# A minibinder on the edge of a DUF3859 domain

The starting design was a 94-residue minibinder that laid its second strand along a strand of the target, a DUF3859 domain-containing protein from the PVC group of bacteria. All structures here were modelled, and every verdict on binding is a prediction drawn from those models rather than a measurement.

Target sequence: MAKKPIVSLKNYGIYSKWNSQSKEIPELIKYTDIIPAELEIEFGYILHIQKAKGSLIKFIIDHPPFTNDSDEIAPPFEGQQYIQSNDYYFFLGDTLWAPLEDKIGKWRLRSYIDKEIIADKTLIIESKSDE

Starting binder sequence: GEEEIYLIIYVEYYDEKTKEWKTSEKLIEFDSVKMLIDFLKNSLDKGFPYLAQLKRRGKLEGKIEFKAKVKGATEEQLKEIKELIEKIIEKVRQ

Co-folded model of the target and the binder:
């Protein structure tokens, strides 16, 4: 039995765009669980994970039932990533794209280590009325 | 939207890689005073990624300043905010 990771959900909401050339996580712009439906808005959460170097994070994002260009319902987004240190910050999120209307609703972001859930956060994307 | 609740964080730090004093400023918006307080509580507990990333770049030995705009906060909430900010700064300087 391996050591037990220490995990905390540090924040969630709207973030700066992630720079793929940087090893730094995106910066929090607004701490909120209500996300306006805007093009290119980046949303998600940041976890602080300790004592888990070399463990595998698996994640899943359940989203509203939107369709791809083939009129098929897009499946939940899934992925995995190895933890690089024993004092690690992990960002899980997405960036909104057109059309916005079918992205409105509940987005449930879950992360796991060794089949154990370590984060389970729902963010709500809402339409903007006159903006 | 609620536009009147936000936190501005200003940090002067010595960047160890470039050997220069630098400044950083960050604005974070909140839906409510309660969310701002929750954020500060989470930050006090080792978890303010912004400050943690600056600490990895250099020494946080310069000015550290938090300014909170908290429209509608009660006196009790204002006191709690001030106390949390003081503790966060104190912890960062250790």
């Amino acid at each position: 039995m391996a050591k037990k990771p220490i995990v905390s959900l540090k924040n969630y909401g709207i973030y700066s765009k992630w720079n793929s050339q940087s090893k730094e996580i995106p910066e929090l712009i607004k701490y909120t669980d209500i996300i306006p439906a805007e093009l290119e808005i980046e949303f998600g959460y940041i976890l602080h994970i300790q004592k888990a170097k070399g463990s595998l994070i698996k994640f899943i994002i359940d989203h509203p039932p939107f369709t791809n260009d083939s009129d098929e319902i897009a499946p939940p987004f899934e992925g995995q990533q190895y933890i690089q240190s024993n004092d690690y910050y992990f960002f899980l999120g997405d960036t909104l794209w057109a059309p916005l209307e079918d992205k409105i609703g509940k987005w449930r972001l879950r992360s796991y280590i060794d089949k154990e859930i370590i984060a389970d956060k729902t963010l709500i994307i809402e339409s903007k009325s006159d903006e | 939207g609620e536009e009147e609740i936000y936190l501005i964080i200003y940090v002067e730090y010595y960047d160890e890689k470039t050997k220069e004093w630098k400044t950083s400023e960050k604005l974070i918006e909140f839906d409510s005073v309660k969310m701002l307080i929750d954020f500060l509580k989470n930050s006090l507990d080792k978890g303010f990624p912004y400050l943690a990333q600056l600490k990895r770049r250099g020494k946080l030995e310069g000015k550290i300043e938090f300014k909170a705009k908290v429209k509608g906060a009660t006196e009790e909430q204002l006191k709690e905010i001030k106390e949390l900010i003081e503790k966060i700064i104190e912890k960062v300087r250790q």

Binder E29 paired backbone to backbone with target I29 and Y31, with binder K26, I28 and D31 making side-chain contacts on either side. Binder F30, together with M35, D38 and F39 of the first helix, gathered around target Y31. Farther along, binder N42 reached target K10, K46 and P49 met target Y89, and Q53 lay against target E24.

Each mutant was compared with the reference, the best design up to that point. All changes were made in the binder.

## K26Y/N42E

K26 formed a salt bridge with target E27 and a hydrogen bond to the backbone of target L28, while the backbone of N42 bonded to target K10. With K26Y/N42E, the binder was predicted to bind less readily.

Y26 kept the hydrogen bond and rested against target E27 and L28, but could not form the salt bridge. E42 bonded to target S8 and leaned on K10, as did binder P49. Binder D38 lost its hydrogen bond to target Y31, which suggests that the new contacts came at the expense of a better arrangement. The starting design remained the reference.

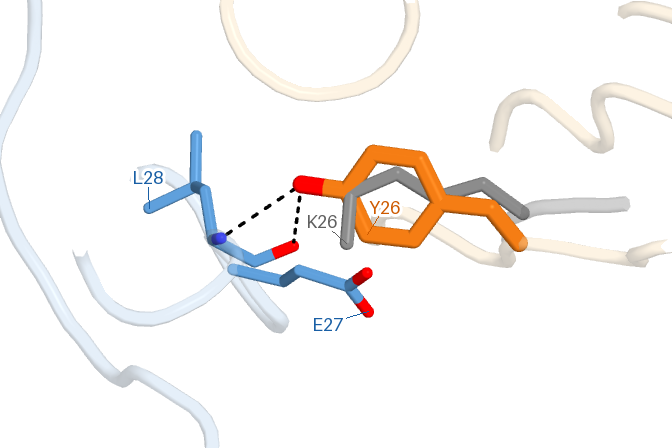
K26Y beside target E27 and L28, with the old side chain in gray, the new one in orange and target residues in blue. In every panel, a dashed line is a polar contact in that particular model; the discussion ignores those that don't recur across predictions.

## K26R/D31H

This mutant changed K26 along with D31, a loop residue that formed a salt bridge with target K30 and a hydrogen bond with T32, close to the like-charged D33. Predicted binding deteriorated.

The model could not place the binder reliably. Arginine preserves the charge at position 26, whereas histidine removes the negative charge at 31, making D31H the likelier, though unproven, cause.

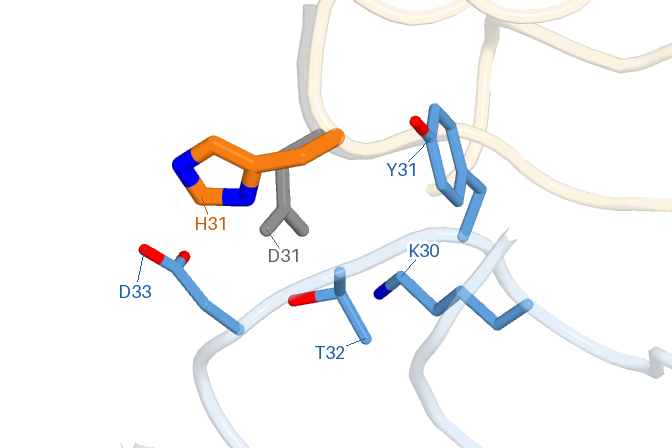
D31H near target K30, Y31, T32 and D33.

## D45S/R56Y

Loop residue D45 only grazed target K10, and R56, in the second helix, only grazed target Y89. Against the reference, D45S/R56Y lowered the computed affinity.

Neither new side chain held a lasting contact. Such marginal interactions explain little, although a loss of longer-range electrostatic attraction is possible.

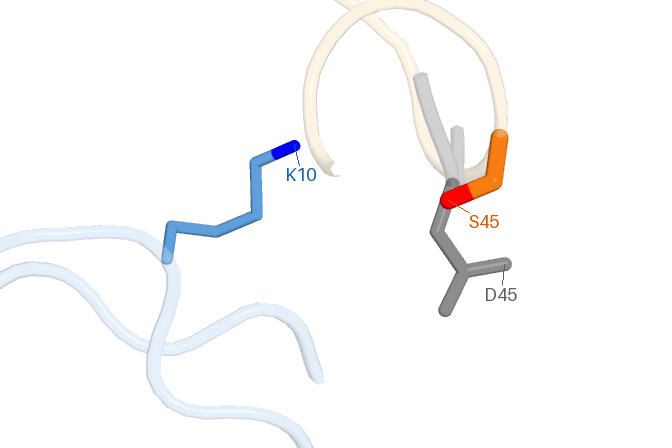
D45S with target K10.

## D31E/R56L

Here the aspartate facing target K30 and T32 was lengthened, and the arginine near target Y89 became leucine. In the prediction, D31E/R56L appeared to hurt binding.

No dependable arrangement emerged. Since glutamate retains the charge, reach may also matter at position 31, but R56L could equally have been responsible.

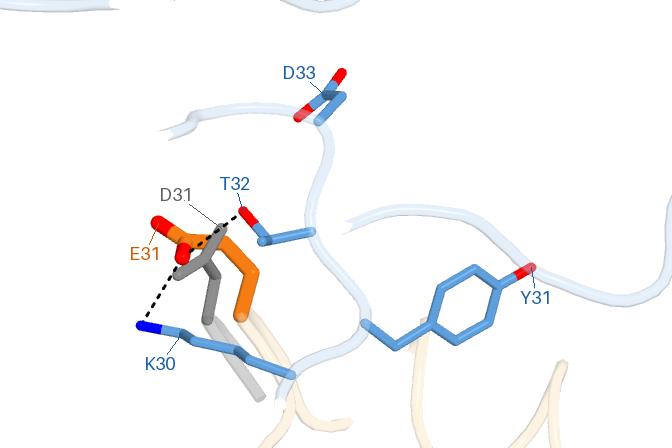
D31E facing target residues K30 to D33.

## I28R/D45F

I28, on the pairing strand, made a nonpolar contact with target L28, and D45 lay at the fringe of target K10. For the binder carrying I28R/D45F, modelled association was strongly disfavored.

The docking became uncertain. A long, charged arginine is a poor partner for leucine, and phenylalanine offers lysine no opposite charge, so both changes may have contributed.

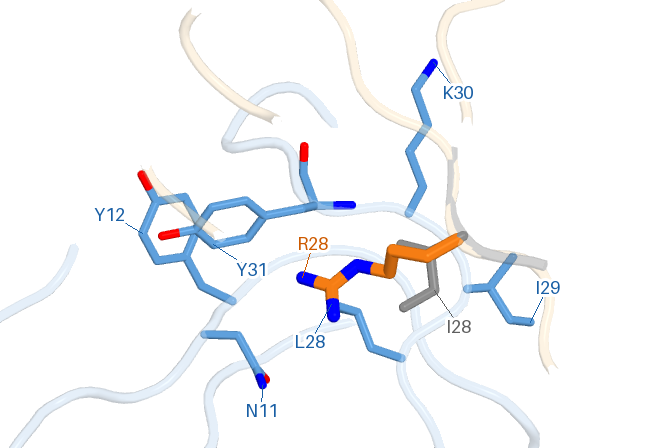
I28R, overlaid on the earlier design's pose, among target N11, Y12, L28 and Y31.

## D31V/F39Y

D31 supplied polar contacts to target K30 and T32, while F39 sat against target L28 and Y31. With D31V/F39Y, the binder was expected to bind far less readily.

The complex could not be modelled with confidence. Valine can form neither of aspartate's side-chain bonds, and tyrosine may have pushed a hydroxyl into a largely nonpolar contact.

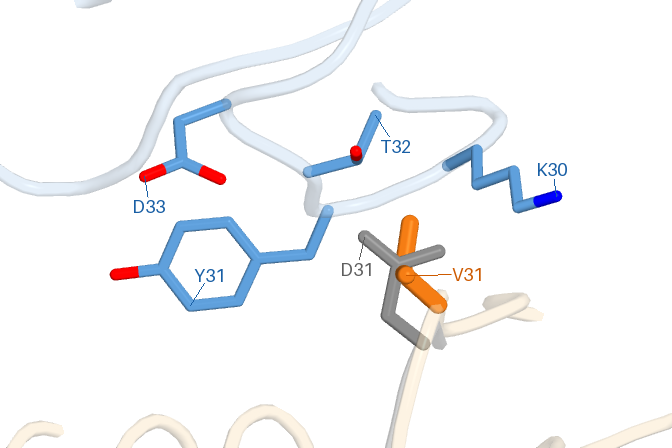
D31V alongside target K30, Y31, T32 and D33.

## E29S/F39Y

The same F39Y change was combined with one at E29, whose backbone paired with target I29 and Y31 and whose side chain lay along K30. Computed binding deteriorated.

Again the binder's position was unresolved. Serine can still make backbone hydrogen bonds, so suspicion fell partly on the recurring F39Y, though it was not tested alone.

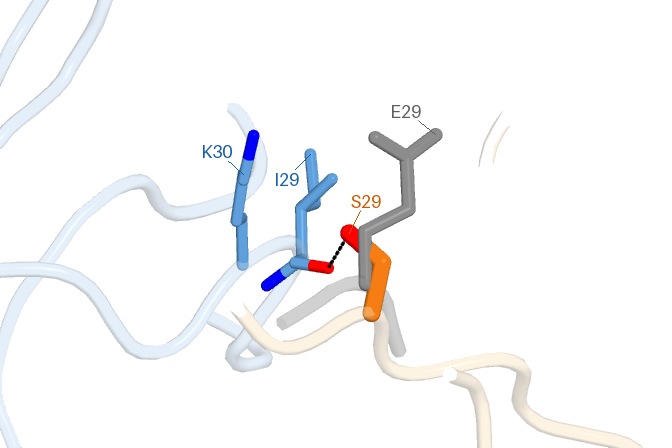
E29S opposite target I29 and K30.

## L44E/G47S

Both positions lay in the loop between the helices. L44 had no persistent target contact, and G47 just brushed target K10 and Y89. Relative to the reference, L44E/G47S raised the predicted affinity.

S47 settled against target Y89 and hydrogen-bonded to it through its backbone, while E44 remained out of contact. The serine offers the more direct explanation, although glutamate may also suit an exposed loop better than leucine. This mutant became the reference, and both changes were carried forward.

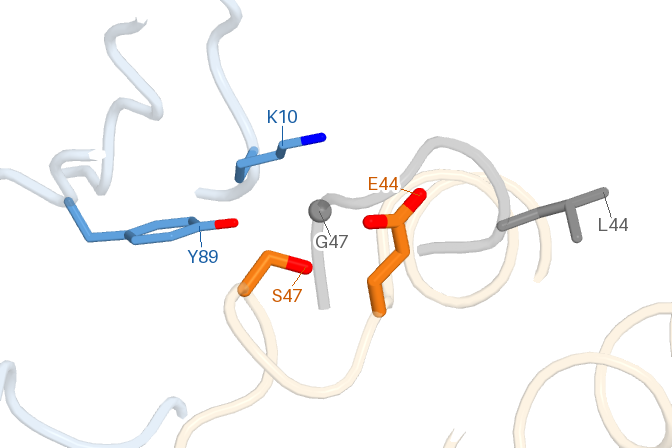
G47S and L44E, shown with target K10 and Y89.

## F30N/R56Y

F30 rested on target Y31, and in the new reference R56 formed a salt bridge with target E24. F30N/R56Y seemed to hurt predicted binding severely.

No trustworthy pose was found. The mutant gave up both an aromatic contact and a charge pair, and losing the phenylalanine may also have loosened the binder's own core.

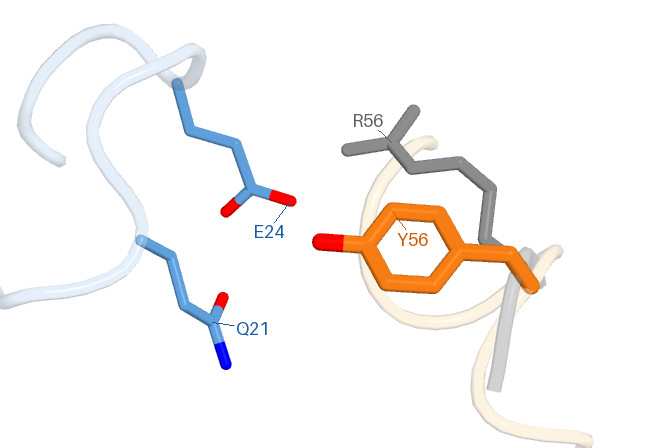
R56Y, superimposed on the earlier design's pose, near target Q21 and E24.

## E29L/F39V

E29 held the strand pairing beside target K30, and F39 spanned target L28 and Y31. With E29L/F39V, computed association was heavily disfavored relative to the reference.

The model did not settle on a binding mode. Valine is nonpolar but much smaller than phenylalanine and plausibly left a gap. The effect of L29 could not be separated from this.

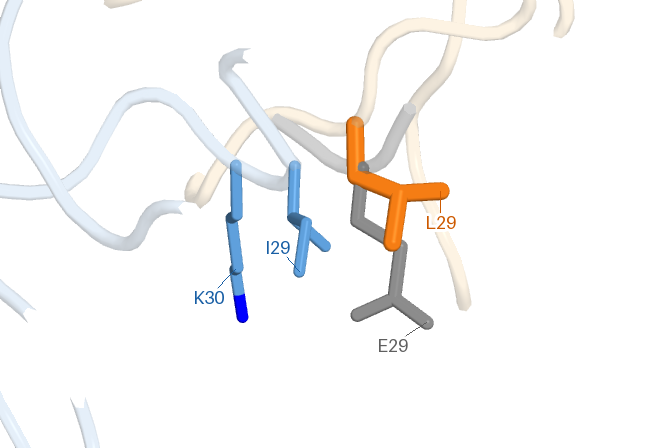
E29L next to target I29 and K30.

## D31Y/F39I

D31 bridged to target K30 and both touched and bonded to T32, while F39 covered target L28 and Y31. The D31Y/F39I binder was predicted to bind much less readily.

Its placement was unreliable. Tyrosine puts a bulky, neutral ring where a small acid had fitted, and branched isoleucine probably cannot reproduce the flat face of phenylalanine.

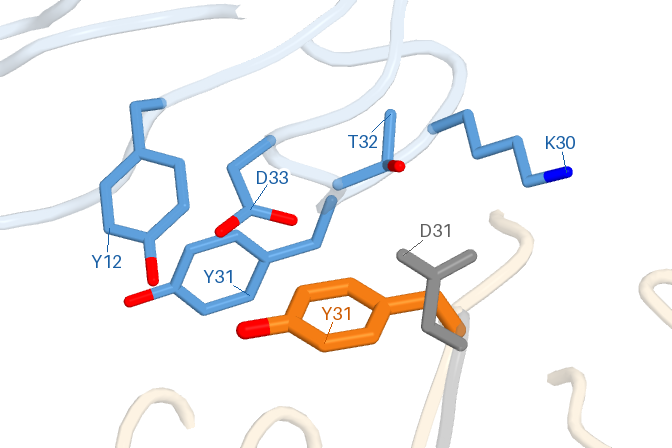
D31Y, laid onto the earlier design's pose, with target Y12 and K30 to D33.

## E29D/F39N

This mutant shortened the acid beside target K30 and made the residue against target L28 and Y31 polar. Modelled binding deteriorated sharply.

The binder again lacked a well-defined pose. Aspartate is generally a poor strand former, and asparagine provides little nonpolar surface. Every mutant that altered F39 had now fared worse, whatever change accompanied it.

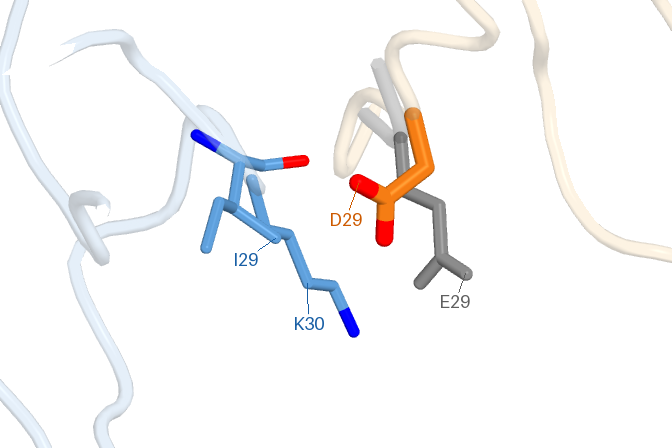
E29D across from target I29 and K30.

## F30Y/Q53R

F30 lay against target Y31, whereas Q53, in the second helix, only skimmed target E24 and E27. Taking the reference as baseline, F30Y/Q53R probably lowered the predicted affinity.

Y30 kept the contact with target Y31, and R53 lay against target E24 and formed a salt bridge with it. These contacts do not explain a decline, though the added hydroxyl may have been awkward to accommodate. The mutant was set aside.

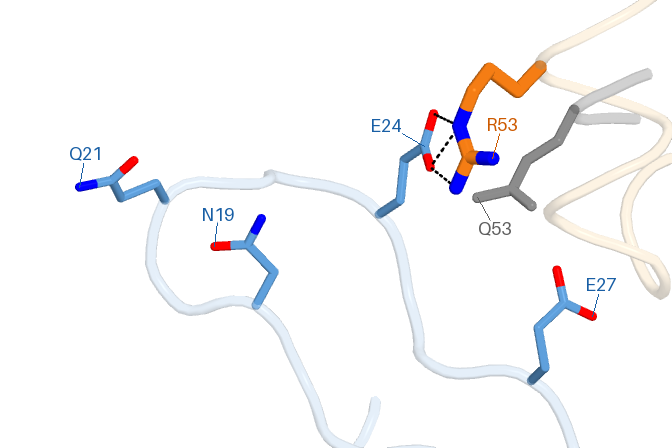
Q53R among target N19, Q21, E24 and E27.

## K26L/E29T

Both changes fell on the pairing strand, where K26 bonded to target E27 and the L28 backbone, and E29 paired with target I29 and Y31 while touching K30. In the model, K26L/E29T appeared to help binding.

L26 simply rested against target E27, and T29 kept the backbone pairing without the K30 contact. In the loop between the helices, D45 gained a salt bridge with target K10, and S47 bonded to K10 and touched target H48. Threonine favors strand conformations, so it may have steadied the pairing, although neither change was isolated. The salt bridge at position 26 was evidently dispensable here. This mutant became the reference.

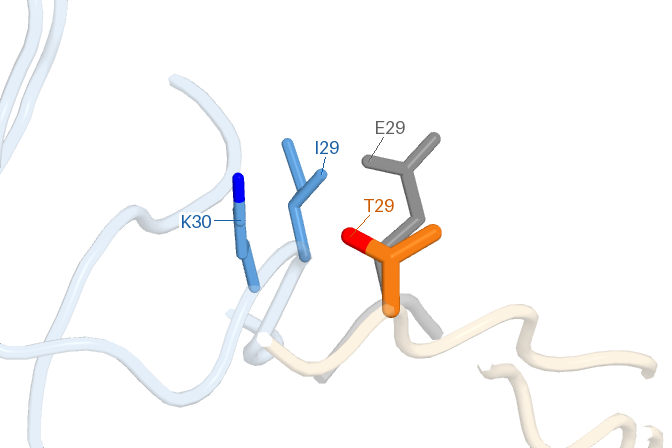
E29T beside target I29 and K30.

## D45E/F48N

D45 now formed a salt bridge with target K10, and loop residue F48 made only glancing contact with target Y89. For the binder carrying D45E/F48N, predicted association was on par with the reference.

E45 lost the salt bridge, and N48 remained marginal. S47 let go of target K10 and H48 and bonded to Y89 through its side chain instead of its backbone, while binder Y50 came against target E27. Gains and losses apparently balanced, and the reference was kept.

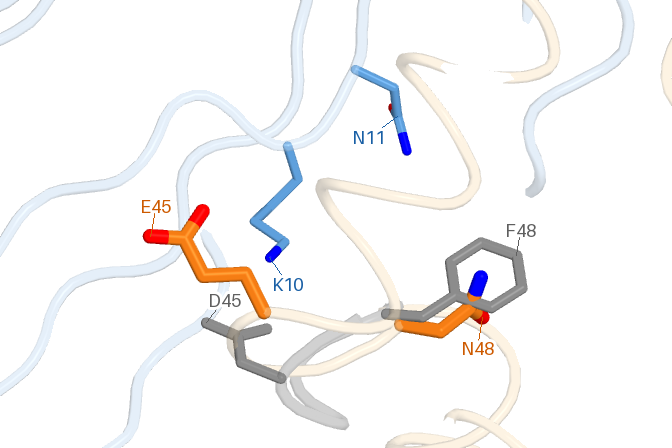
D45E and F48N, shown with target K10 and N11.

## F30Y/R56Y

F30 still met target Y31, while R56 now lay at the margin of target D87 and Y89. With F30Y/R56Y, the binder was computed to bind far less readily.

No convincing complex resulted. Each change had appeared earlier in a mutant that kept a defined pose, so their costs may have compounded. The slight contacts of R56 do not account for so large a drop.

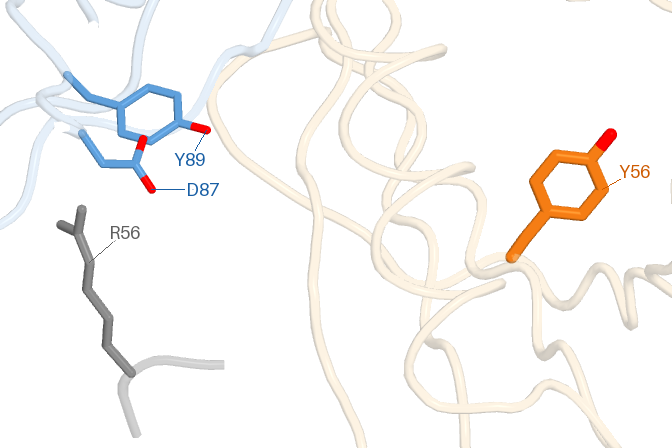
R56Y, placed on the earlier design's pose, near target D87 and Y89.

## F30Y/R57Y

The change at F30, against target Y31, was next paired with one at R57, a second-helix residue that formed a salt bridge with target E24. Predicted binding deteriorated greatly.

The binder could not be positioned with any certainty. Tyrosine cannot replace the charge at 57, and the recurrence of F30Y in weaker mutants suggests that position 30 prefers a ring without a hydroxyl.

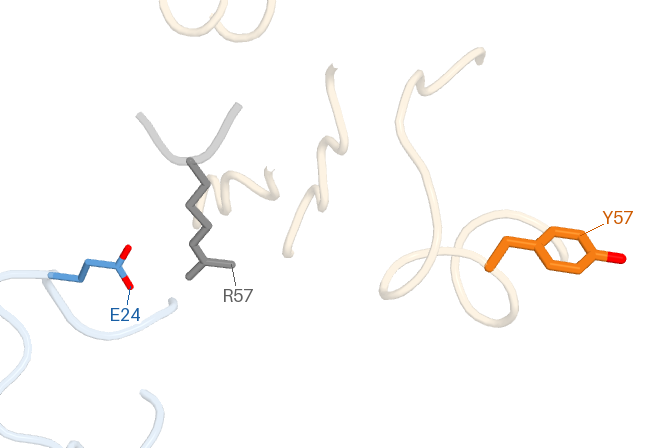
R57Y, overlaid on the earlier design's pose, with target E24.

## G1S/K46G

Neither G1, at the amino terminus, nor K46, in the loop between the helices, made a sustained target contact in the reference. From that baseline, G1S/K46G raised the expected affinity.

Neither new residue engaged the target. However, binder N42 now lay against target K10 and bonded to its backbone, while S47 lost its backbone bond to target Y89. Glycine may have let the loop adjust, or removing a positive charge near K10 may have helped, but either effect would be indirect. This mutant became the reference.

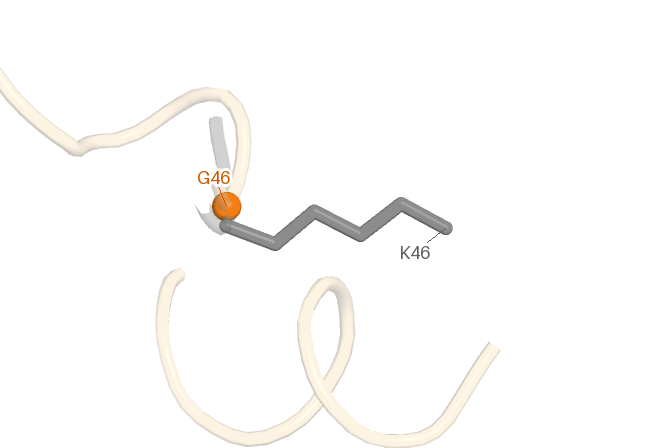
K46G, with no target residue close enough to be drawn.

## The resulting design

The best design carried G1S, K26L, E29T, L44E, K46G and G47S. It was predicted to bind far better than the start, with a confidently modelled interface.

Final binder sequence: SEEEIYLIIYVEYYDEKTKEWKTSELLITFDSVKMLIDFLKNSEDGSFPYLAQLKRRGKLEGKIEFKAKVKGATEEQLKEIKELIEKIIEKVRQ

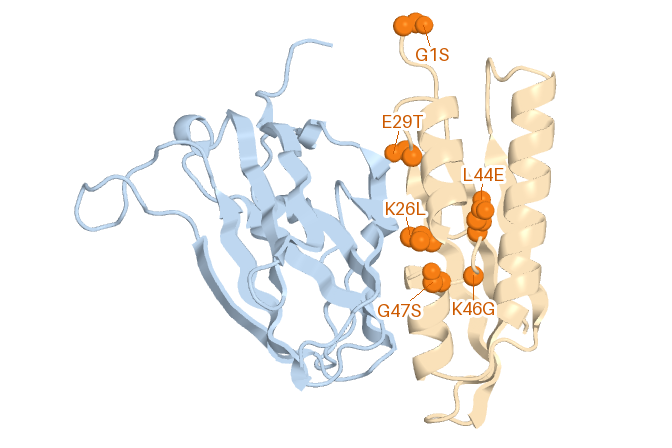
The whole final complex, with the target in pale blue, the binder in pale orange and the side chains that differ from the start as orange spheres.

## What the target wants from a binder

The predictions favor a strand paired with target I29 and Y31, with threonine at binder position 29 and leucine at 26 as the best combination tried. They favor nonpolar cover for target L28 and Y31 from binder I28, F30, M35 and F39, with D38 and N42 hydrogen-bonding to Y31. Position 31 appears to suit a short acid that reaches target K30 and T32.

Around target K10, the favored side chains were small and polar: N42, D45 and S47, with glycine at 46. In the second helix, compact P49 and A52 fitted against target Y89, Q53 met target E24 and I25, and R57 supplied a positive charge for E24.

The predictions argue against replacing either phenylalanine at 30 or 39, even with tyrosine, and against altering D31, putting arginine at 28, or removing the arginines at 56 and 57. Because the changes came in pairs, these preferences are inferences, and they are firmest where several mutants agreed.